Editing a minibinder against an archaeal EF-hand protein

The target is an EF-hand domain-containing protein from Archaea.

Target sequence: MANNSALEKLKNVMNDAGKSVEELFAEMDADGDGTINGPEFYKGVKKLVGEALTPDQISMIIAAFDTNGDNRIDVMELRNALA

Starting minibinder: SEKLMKLLIKRSIAILYEFTDQLAAALDEPDSPEADDLIDNGEDFADEAEERIDPKKFPELAKKFDKIYDKFVKVVDKVEKKSGKKVKKRKKKS

A model of the two together, with the target as the first chain:
Amino acid sequence: MANNSALEKLKNVMNDAGKSVEELFAEMDADGDGTINGPEFYKGVKKLVGEALTPDQISMIIAAFDTNGDNRIDVMELRNALA
Amino acid sequence: SEKLMKLLIKRSIAILYEFTDQLAAALDEPDSPEADDLIDNGEDFADEAEERIDPKKFPELAKKFDKIYDKFVKVVDKVEKKSGKKVKKRKKKS
Repeated sequence: MANNSALEKLKNVMNDAGKSVEELFAEMDADGDGTINGPEFYKGVKKLVGEALTPDQISMIIAAFDTNGDNRIDVMELRNALA
Repeated sequence: SEKLMKLLIKRSIAILYEFTDQLAAALDEPDSPEADDLIDNGEDFADEAEERIDPKKFPELAKKFDKIYDKFVKVVDKVEKKSGKKVKKRKKKS
């Protein structure tokens, strides 16, 4: 339950659009270490649910899942949080 | 809080660097859908992020943001000129 409000917003807009977690990640190209970069995340969200999230909300989600502070998101952690 | 705002500003700077790097790599295909997406998304991202940065409270971070924003706009200008599209002069900040 240690979620940020931006993550909850993403879950809500995906649910409203009838979009799955699998569909979100299909728009993204994860690196071989299971991470994605910020622009790929922003693009994937925008393609899936439109302009539903602001750049601050994107940054808040990245901050929650960026384990090393290198602006990359751990896909497994994000996938589990969205389930 | 001031610590949260610093974190968000630093993330915005890093993301705009990533947008800029990816757009520069797209100079070989400047009219591709990928280049169009990077320009549109990067401009939207940068405009909103800039509005949230208080230069009086965070002058060094605001300066860093301004530098990367200017670099992003210059790369956008290069991509648009190579694609044959008209360059919008109001997008340039300096």

Every structure and every judgment about binding here comes from prediction rather than experiment.

The first candidate makes two edits, serine 12 to asparagine in the binder's first helix and asparagine 41 to phenylalanine in its second. Ser12 only grazes the target's Ser59, while Asn41 rests against the target's Tyr42 and hydrogen bonds to its Lys46. The result is a far better predicted binder and becomes the parent sequence. Asn12 now hydrogen bonds to the target's Asp56, and Phe41 lies across its Tyr42, Lys43, Lys46 and Lys47. The longer amide and the broader packing surface could both help, and the credit cannot be divided.

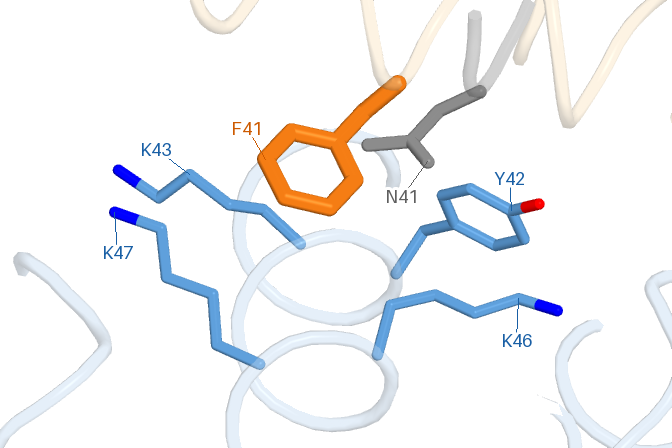
Asparagine 41 to phenylalanine, with the old side chain in gray, the new one in orange, and the target's Tyr42, Lys43, Lys46 and Lys47 in blue. Dashes in these pictures mark polar contacts in a single prediction; a bond that most other predictions lack is treated as absent in the text.

Next comes phenylalanine 41 to tyrosine, adding a hydroxyl to the ring that covers that tyrosine and those lysines. This candidate is expected to be a much weaker binder than the parent sequence. Tyr41 no longer contacts the target's Lys47, and the binder's Asp37 loses its packing on Lys43 and its salt bridge to Lys47. Accommodating the hydroxyl may disturb how the second helix sits.

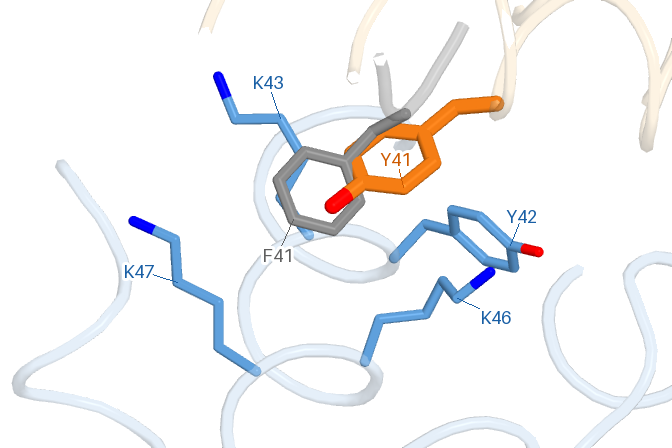
Phenylalanine 41 to tyrosine, beside the target's Tyr42, Lys43, Lys46 and Lys47.

Leucine 8 to serine shortens a first-helix side chain that lies against the target's Asp56, Ser59 and Met60. Predicted binding is essentially unchanged, and the parent sequence keeps its leucine. Ser8 trades the packing for a hydrogen bond to Asp56. Meanwhile the binder's Arg11 loses its salt bridge to the target's Asp66, and Glu18 gains one to the target's Arg72, so the changes may simply balance.

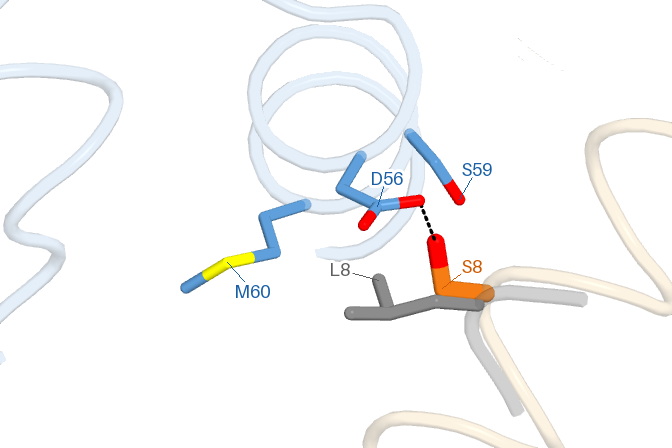
Leucine 8 to serine, with the target's Asp56, Ser59 and Met60.

Farther along that helix, glutamate 18 to glutamine removes the charge from a residue that touches the target's Pro39 and hydrogen bonds to the backbone of its Gly38. That makes a poorer predicted binder, and the edit is dropped. Gln18 keeps both interactions and adds a hydrogen bond to the backbone of the target's Asp70, so lost contacts are not the explanation. The carboxylate itself may matter.

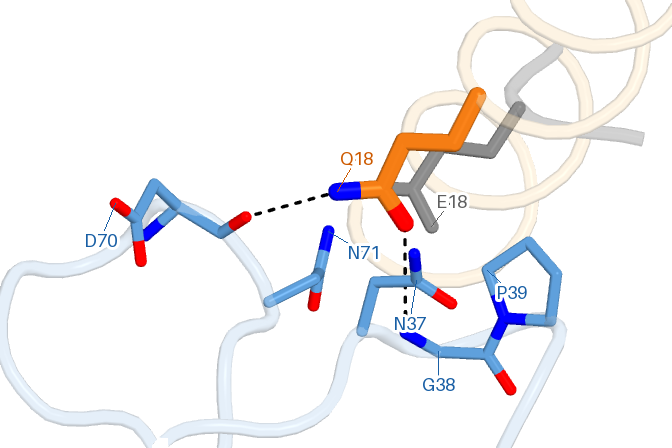
Glutamate 18 to glutamine, near the target's Gly38, Pro39 and Asp70.

Glutamate 18 to phenylalanine puts a ring at the same spot, beside the target's Gly38 and Pro39. The candidate is a far poorer predicted binder than the parent sequence. It has no reliable placement on the target, so there are no new contacts to read. Together with the glutamine result, this suggests that the site prefers an acidic group and copes especially badly with nonpolar bulk.

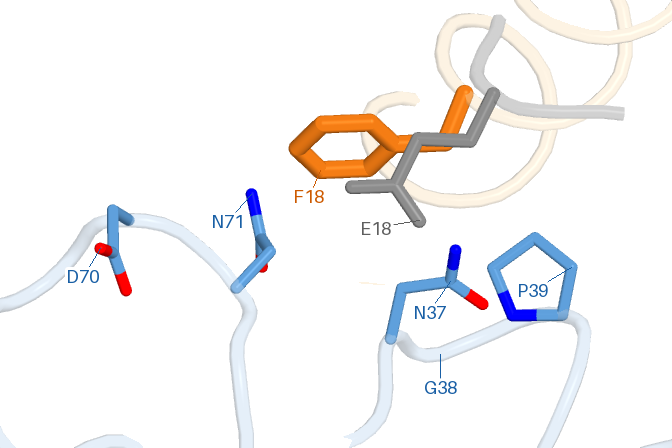
Glutamate 18 to phenylalanine, with the target's Asn37, Gly38, Pro39, Asp70 and Asn71.

The following candidate combines leucine 8 to isoleucine with glutamate 48 to aspartate. Leu8 meets the target's Asp56, Ser59 and Met60. Glu48, in the second helix, hydrogen bonds to the target's Tyr42, pairs with its Lys46 and rests on its Pro55, though it also lies near the like-charged Glu51. The pair is expected to bind about as well as the parent sequence and is not kept. Ile8 retains Asp56 and Met60. The shorter Asp48 stays on Pro55 but gives up Tyr42 and Lys46, which the binder's Asp44 takes over. That handoff may cushion the change, even though the binder's Arg52 loses its salt bridge to Asp56.

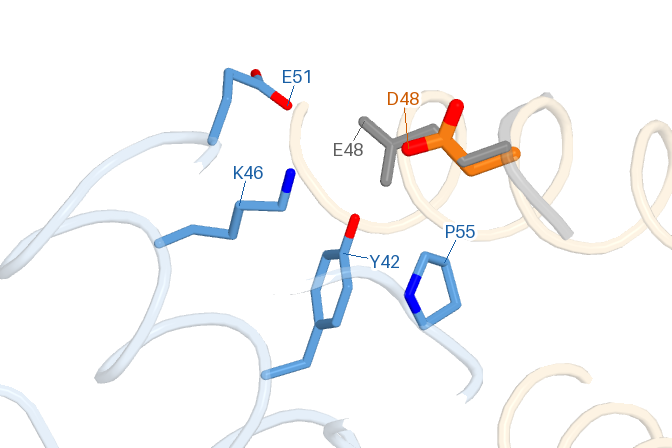
Glutamate 48 to aspartate, among the target's Tyr42, Lys46, Glu51 and Pro55.

Alanine 14 to proline alters a first-helix residue that only brushes the target's Asn71. A weaker binder is expected, so the alanine stays. Pro14 makes the same marginal contact, but the binder's Glu18 loses its hydrogen bond to the target's Gly38 backbone. Proline lacks the backbone NH that a helix relies on, and a local distortion could displace Glu18 one turn away.

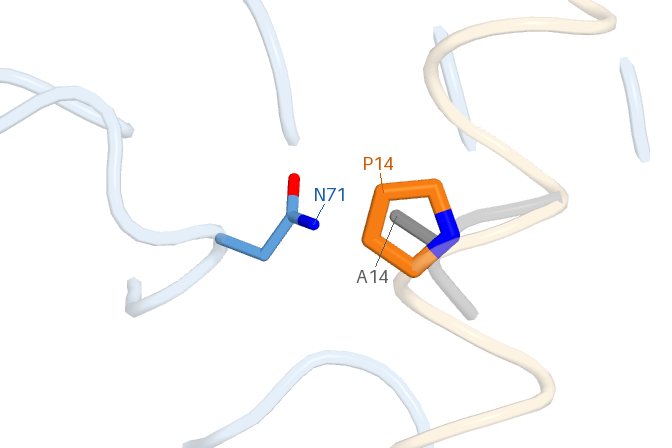
Alanine 14 to proline, next to the target's Asn71.

Phenylalanine 19 to glutamate is then paired with glutamate 48 to histidine. Phe19, in the first helix, sits on the target's Pro39 and Tyr42, and Glu48 engages its Tyr42, Lys46 and Pro55. Against the parent sequence, this is a much poorer predicted binder. Glu19 scarcely reaches Pro39, His48 keeps only Pro55, and the binder's Glu18 comes away from Gly38 and Pro39. Replacing a ring with a charge on a nonpolar patch is a plausible cost, as is losing the acid near Lys46, but neither edit is tested alone.

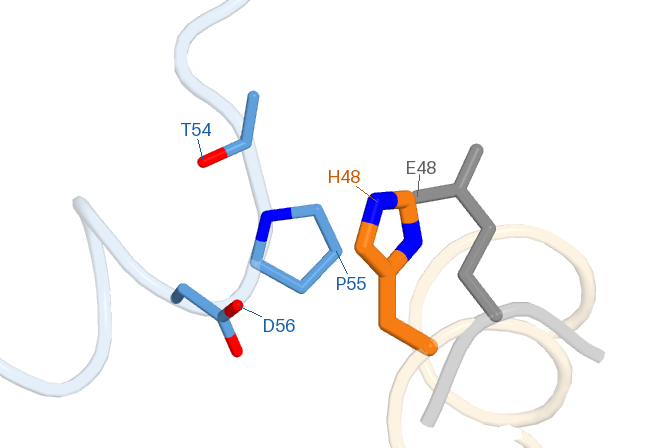
Glutamate 48 to histidine, with the old binder laid onto the new pose near the target's Thr54, Pro55 and Asp56.

Phenylalanine 45 to tyrosine edits a second-helix residue whose ring lies against the target's Tyr42 and Pro55 and whose backbone hydrogen bonds to Tyr42. The candidate comes out a poorer predicted binder and is set aside. Tyr45 preserves the packing and gains a hydrogen bond to the target's Ser59, but the backbone bond is gone. The new bond may not repay the cost of drawing a hydroxyl out of water.

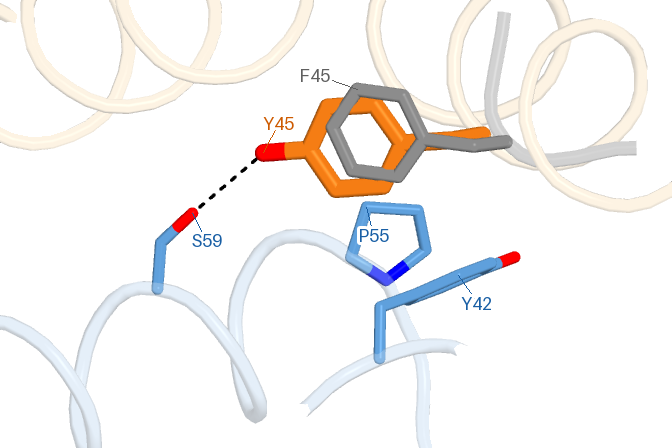
Phenylalanine 45 to tyrosine, with the target's Tyr42, Pro55 and Ser59.

With glutamine 22 to methionine, a polar first-helix residue touching the target's Pro39 becomes nonpolar. This one is expected to be a weaker binder, and the parent sequence stands. Met22 still touches Pro39, but contacts fall away elsewhere: the binder's Leu8, Phe19 and Asp37 leave the target's Asp56, Tyr42 and Lys43, respectively. Methionine finds no new partner and may slightly unsettle the overall fit.

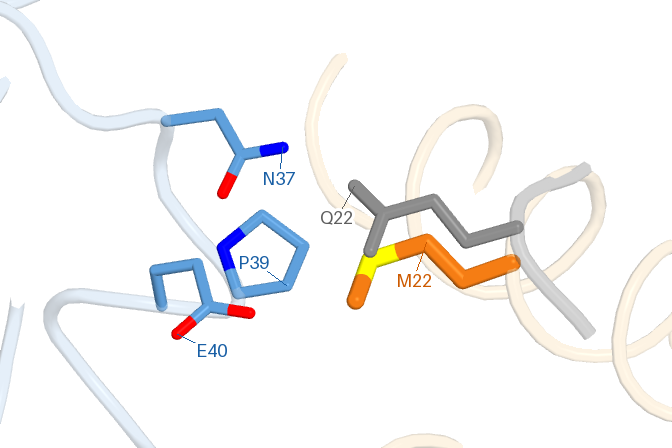
Glutamine 22 to methionine, near the target's Asn37, Pro39 and Glu40.

Leucine 7 to methionine changes a first-helix residue that has no consistent contact with the target. The candidate is a better predicted binder and takes over as the parent sequence. Met7 reaches the target's Ala63, probably because its longer, unbranched chain can extend to a small nonpolar surface that leucine misses. The binder's Asn12 also hydrogen bonds to the target's Ser59, but that bond appears in several poorer candidates too, making it a less convincing explanation.

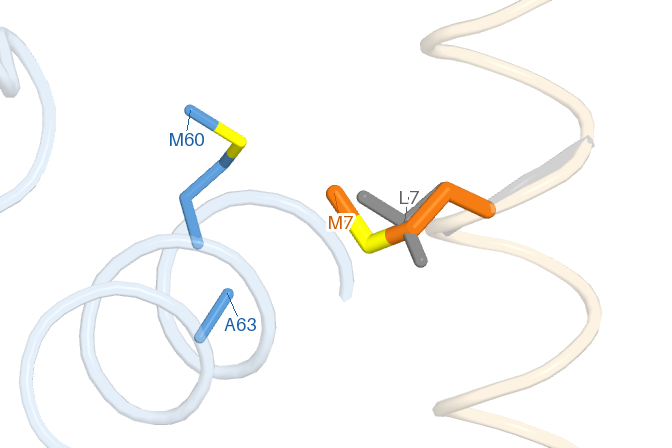
Leucine 7 to methionine, beside the target's Met60 and Ala63.

Phenylalanine 41 to aspartate puts a short acid in place of the ring spanning the target's Tyr42, Lys43, Lys46 and Lys47. It is expected to be a stronger binder, and the edit joins Met7 and Asn12 in the parent sequence. Asp41 still touches Tyr42 and now forms a salt bridge with Lys46, while the binder's Asp37 gains one with Lys43. The binder's Glu48 does lose its hydrogen bond to Tyr42. Matching the charge of this lysine-rich patch appears to be worth more than covering it with a ring.

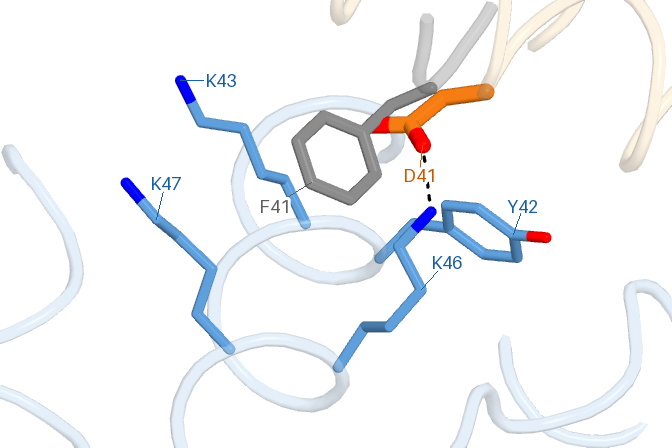
Phenylalanine 41 to aspartate, facing the target's Tyr42, Lys43, Lys46 and Lys47.

Aspartate 41 to isoleucine swaps that acid, with its contacts to the target's Tyr42 and Lys46, for a branched hydrocarbon. The outcome is a far poorer predicted binder, so the aspartate remains. Ile41 lies against Tyr42, Lys43 and Lys46 but cannot pair with a charge. The binder's Asp37 loses Lys43, and its Ile15 loses the target's Ile62. The binder's Asp44 picks up Lys46, but both it and Glu48 now sit near the target's Glu51. Lost ion pairs and added repulsion probably account for the decline.

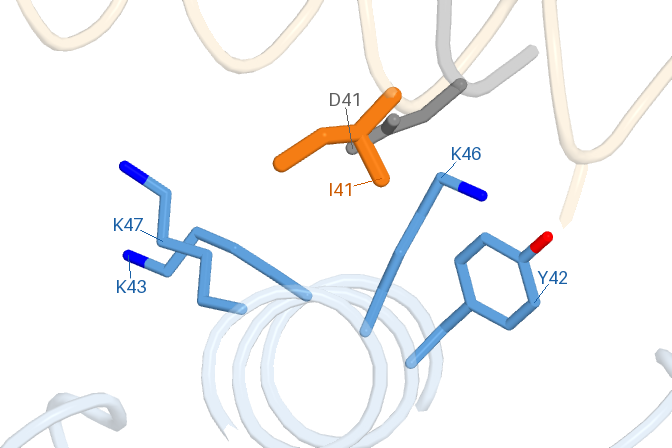
Aspartate 41 to isoleucine, against the target's Tyr42, Lys43, Lys46 and Lys47.

Back in the first helix, leucine 8 to methionine comes with arginine 11 to tyrosine. Leu8 touches the target's Asp56, Ser59 and Met60. Arg11 runs along its Ser59 and Ala63, forms a salt bridge with Asp66 and hydrogen bonds to Asn71. This candidate is expected to be a far weaker binder than the parent sequence. No dependable bound arrangement emerges. Since position 8 tolerated serine and isoleucine, suspicion falls on losing the arginine, though the edits are not separated.

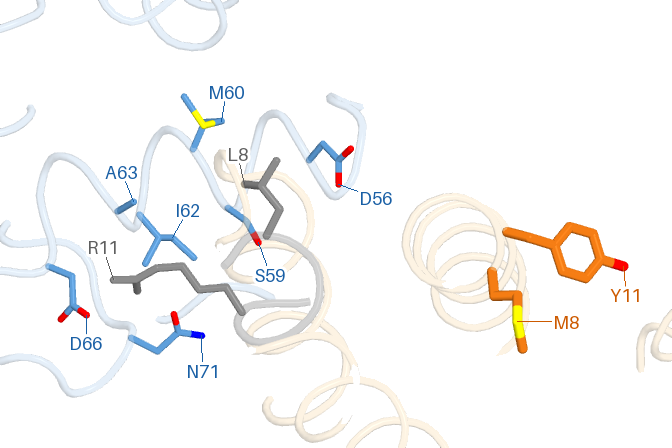
Arginine 11 to tyrosine and leucine 8 to methionine, with the variant laid onto the earlier design's pose near the target's Asp56, Ser59, Met60, Ala63, Asp66 and Asn71.

Arginine 11 to glutamine and glutamate 18 to glutamine neutralize two first-helix residues together. Arg11 holds the target's Asp66 and Asn71, and Glu18 now rests only on its Pro39. They yield a much poorer predicted binder and are discarded. Again the binder cannot be placed with confidence. Gln18 was already unfavorable alone in an earlier parent sequence, and Gln11 may add to that because it is shorter than arginine and has no charge to offer Asp66.

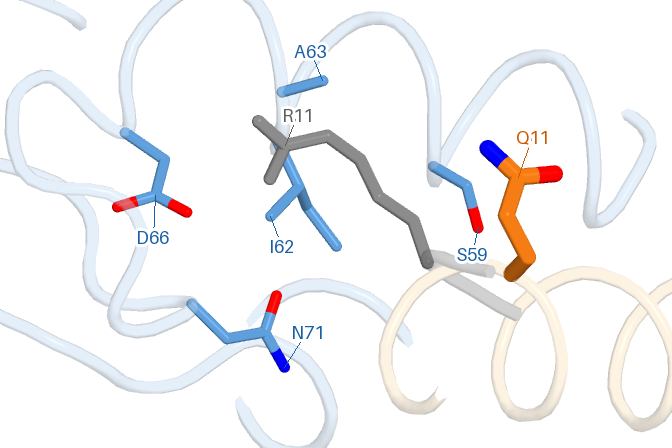
Arginine 11 to glutamine, with the target's Ser59, Ala63, Asp66 and Asn71.

Arginine 52 to histidine edits the second-helix residue that lies against the target's Asp56 and forms a salt bridge with it. A much weaker binder is expected, leaving the parent sequence as it is. His52 makes no lasting contact and the binder shifts. Its Phe58 moves onto the target's Asp56 and Ser59, while its Arg11 leaves Ser59 and Asn71. Histidine is shorter and mostly neutral, so arginine's reach and charge probably help hold the binder in position, although the salt bridge alone was lost earlier without a net cost.

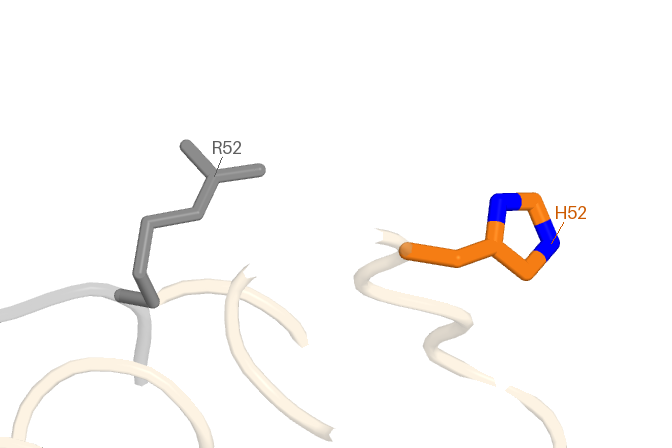
Arginine 52 to histidine, with the old binder laid onto the new pose and no target residue close enough to be drawn.

Leucine 8 to aspartate is combined with alanine 49 to tyrosine. Leu8 contacts the target's Asp56, Ser59 and Met60, and Ala49, in the second helix, sits against its Pro55. This is a far poorer predicted binder, and neither edit is kept. With no trustworthy model of the complex, the cause is uncertain. Asp8 could repel Asp56, and Tyr49 could be too large for the space beside Pro55.

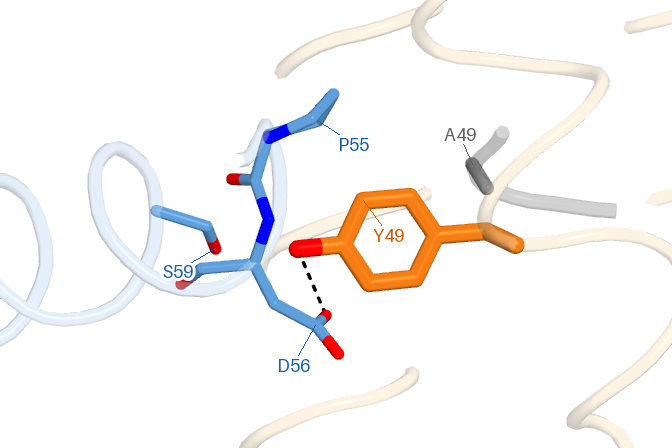
Alanine 49 to tyrosine, near the target's Pro55, Asp56 and Ser59.

The best design overall carries leucine 7 to methionine, serine 12 to asparagine and asparagine 41 to aspartate. It is a far better predicted binder than the starting design, and its interface is modelled with confidence.

Final sequence: SEKLMKMLIKRNIAILYEFTDQLAAALDEPDSPEADDLIDDGEDFADEAEERIDPKKFPELAKKFDKIYDKFVKVVDKVEKKSGKKVKKRKKKS

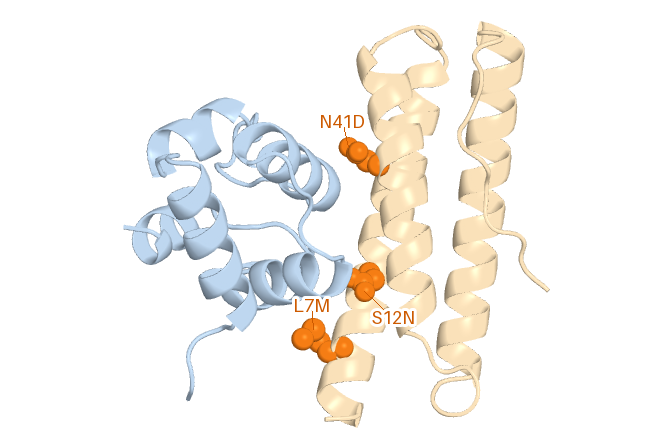
The whole final complex, with the target in pale blue, the binder in pale orange and the side chains that differ from the start as orange spheres.

For this target, the predictions favor a binder that sets complementary charges around a closely fitted nonpolar surface. Acids at binder positions 37 and 41 meet the target's Lys43 and Lys46, and arginines at 11 and 52 meet its Asp66 and Asp56. Asparagine at 12 offers hydrogen bonds to Asp56 and Ser59. The support is most direct for Asp41 and Arg52, since positions 11 and 12 change only alongside other edits and 37 is never edited.

Between these charges, the favored packing puts the binder's Ile15 and Phe19 on the target's Pro39, Phe45 on its Tyr42 and Pro55, and a small Ala49 on Pro55, with Met7 extending the interface to Ala63. Glutamate at 18 and glutamine at 22 fare better than the replacements tried. Position 8 accepts serine or isoleucine, and position 48 appears to accept either acid. The predictions argue against tyrosine or isoleucine at 41, a hydroxyl on the ring at 45, an aromatic at 18, proline within the first helix and giving up either arginine. An extra hydrogen bond is not enough to recommend an edit, as Gln18 and Tyr45 each add one and still give poorer predicted binders.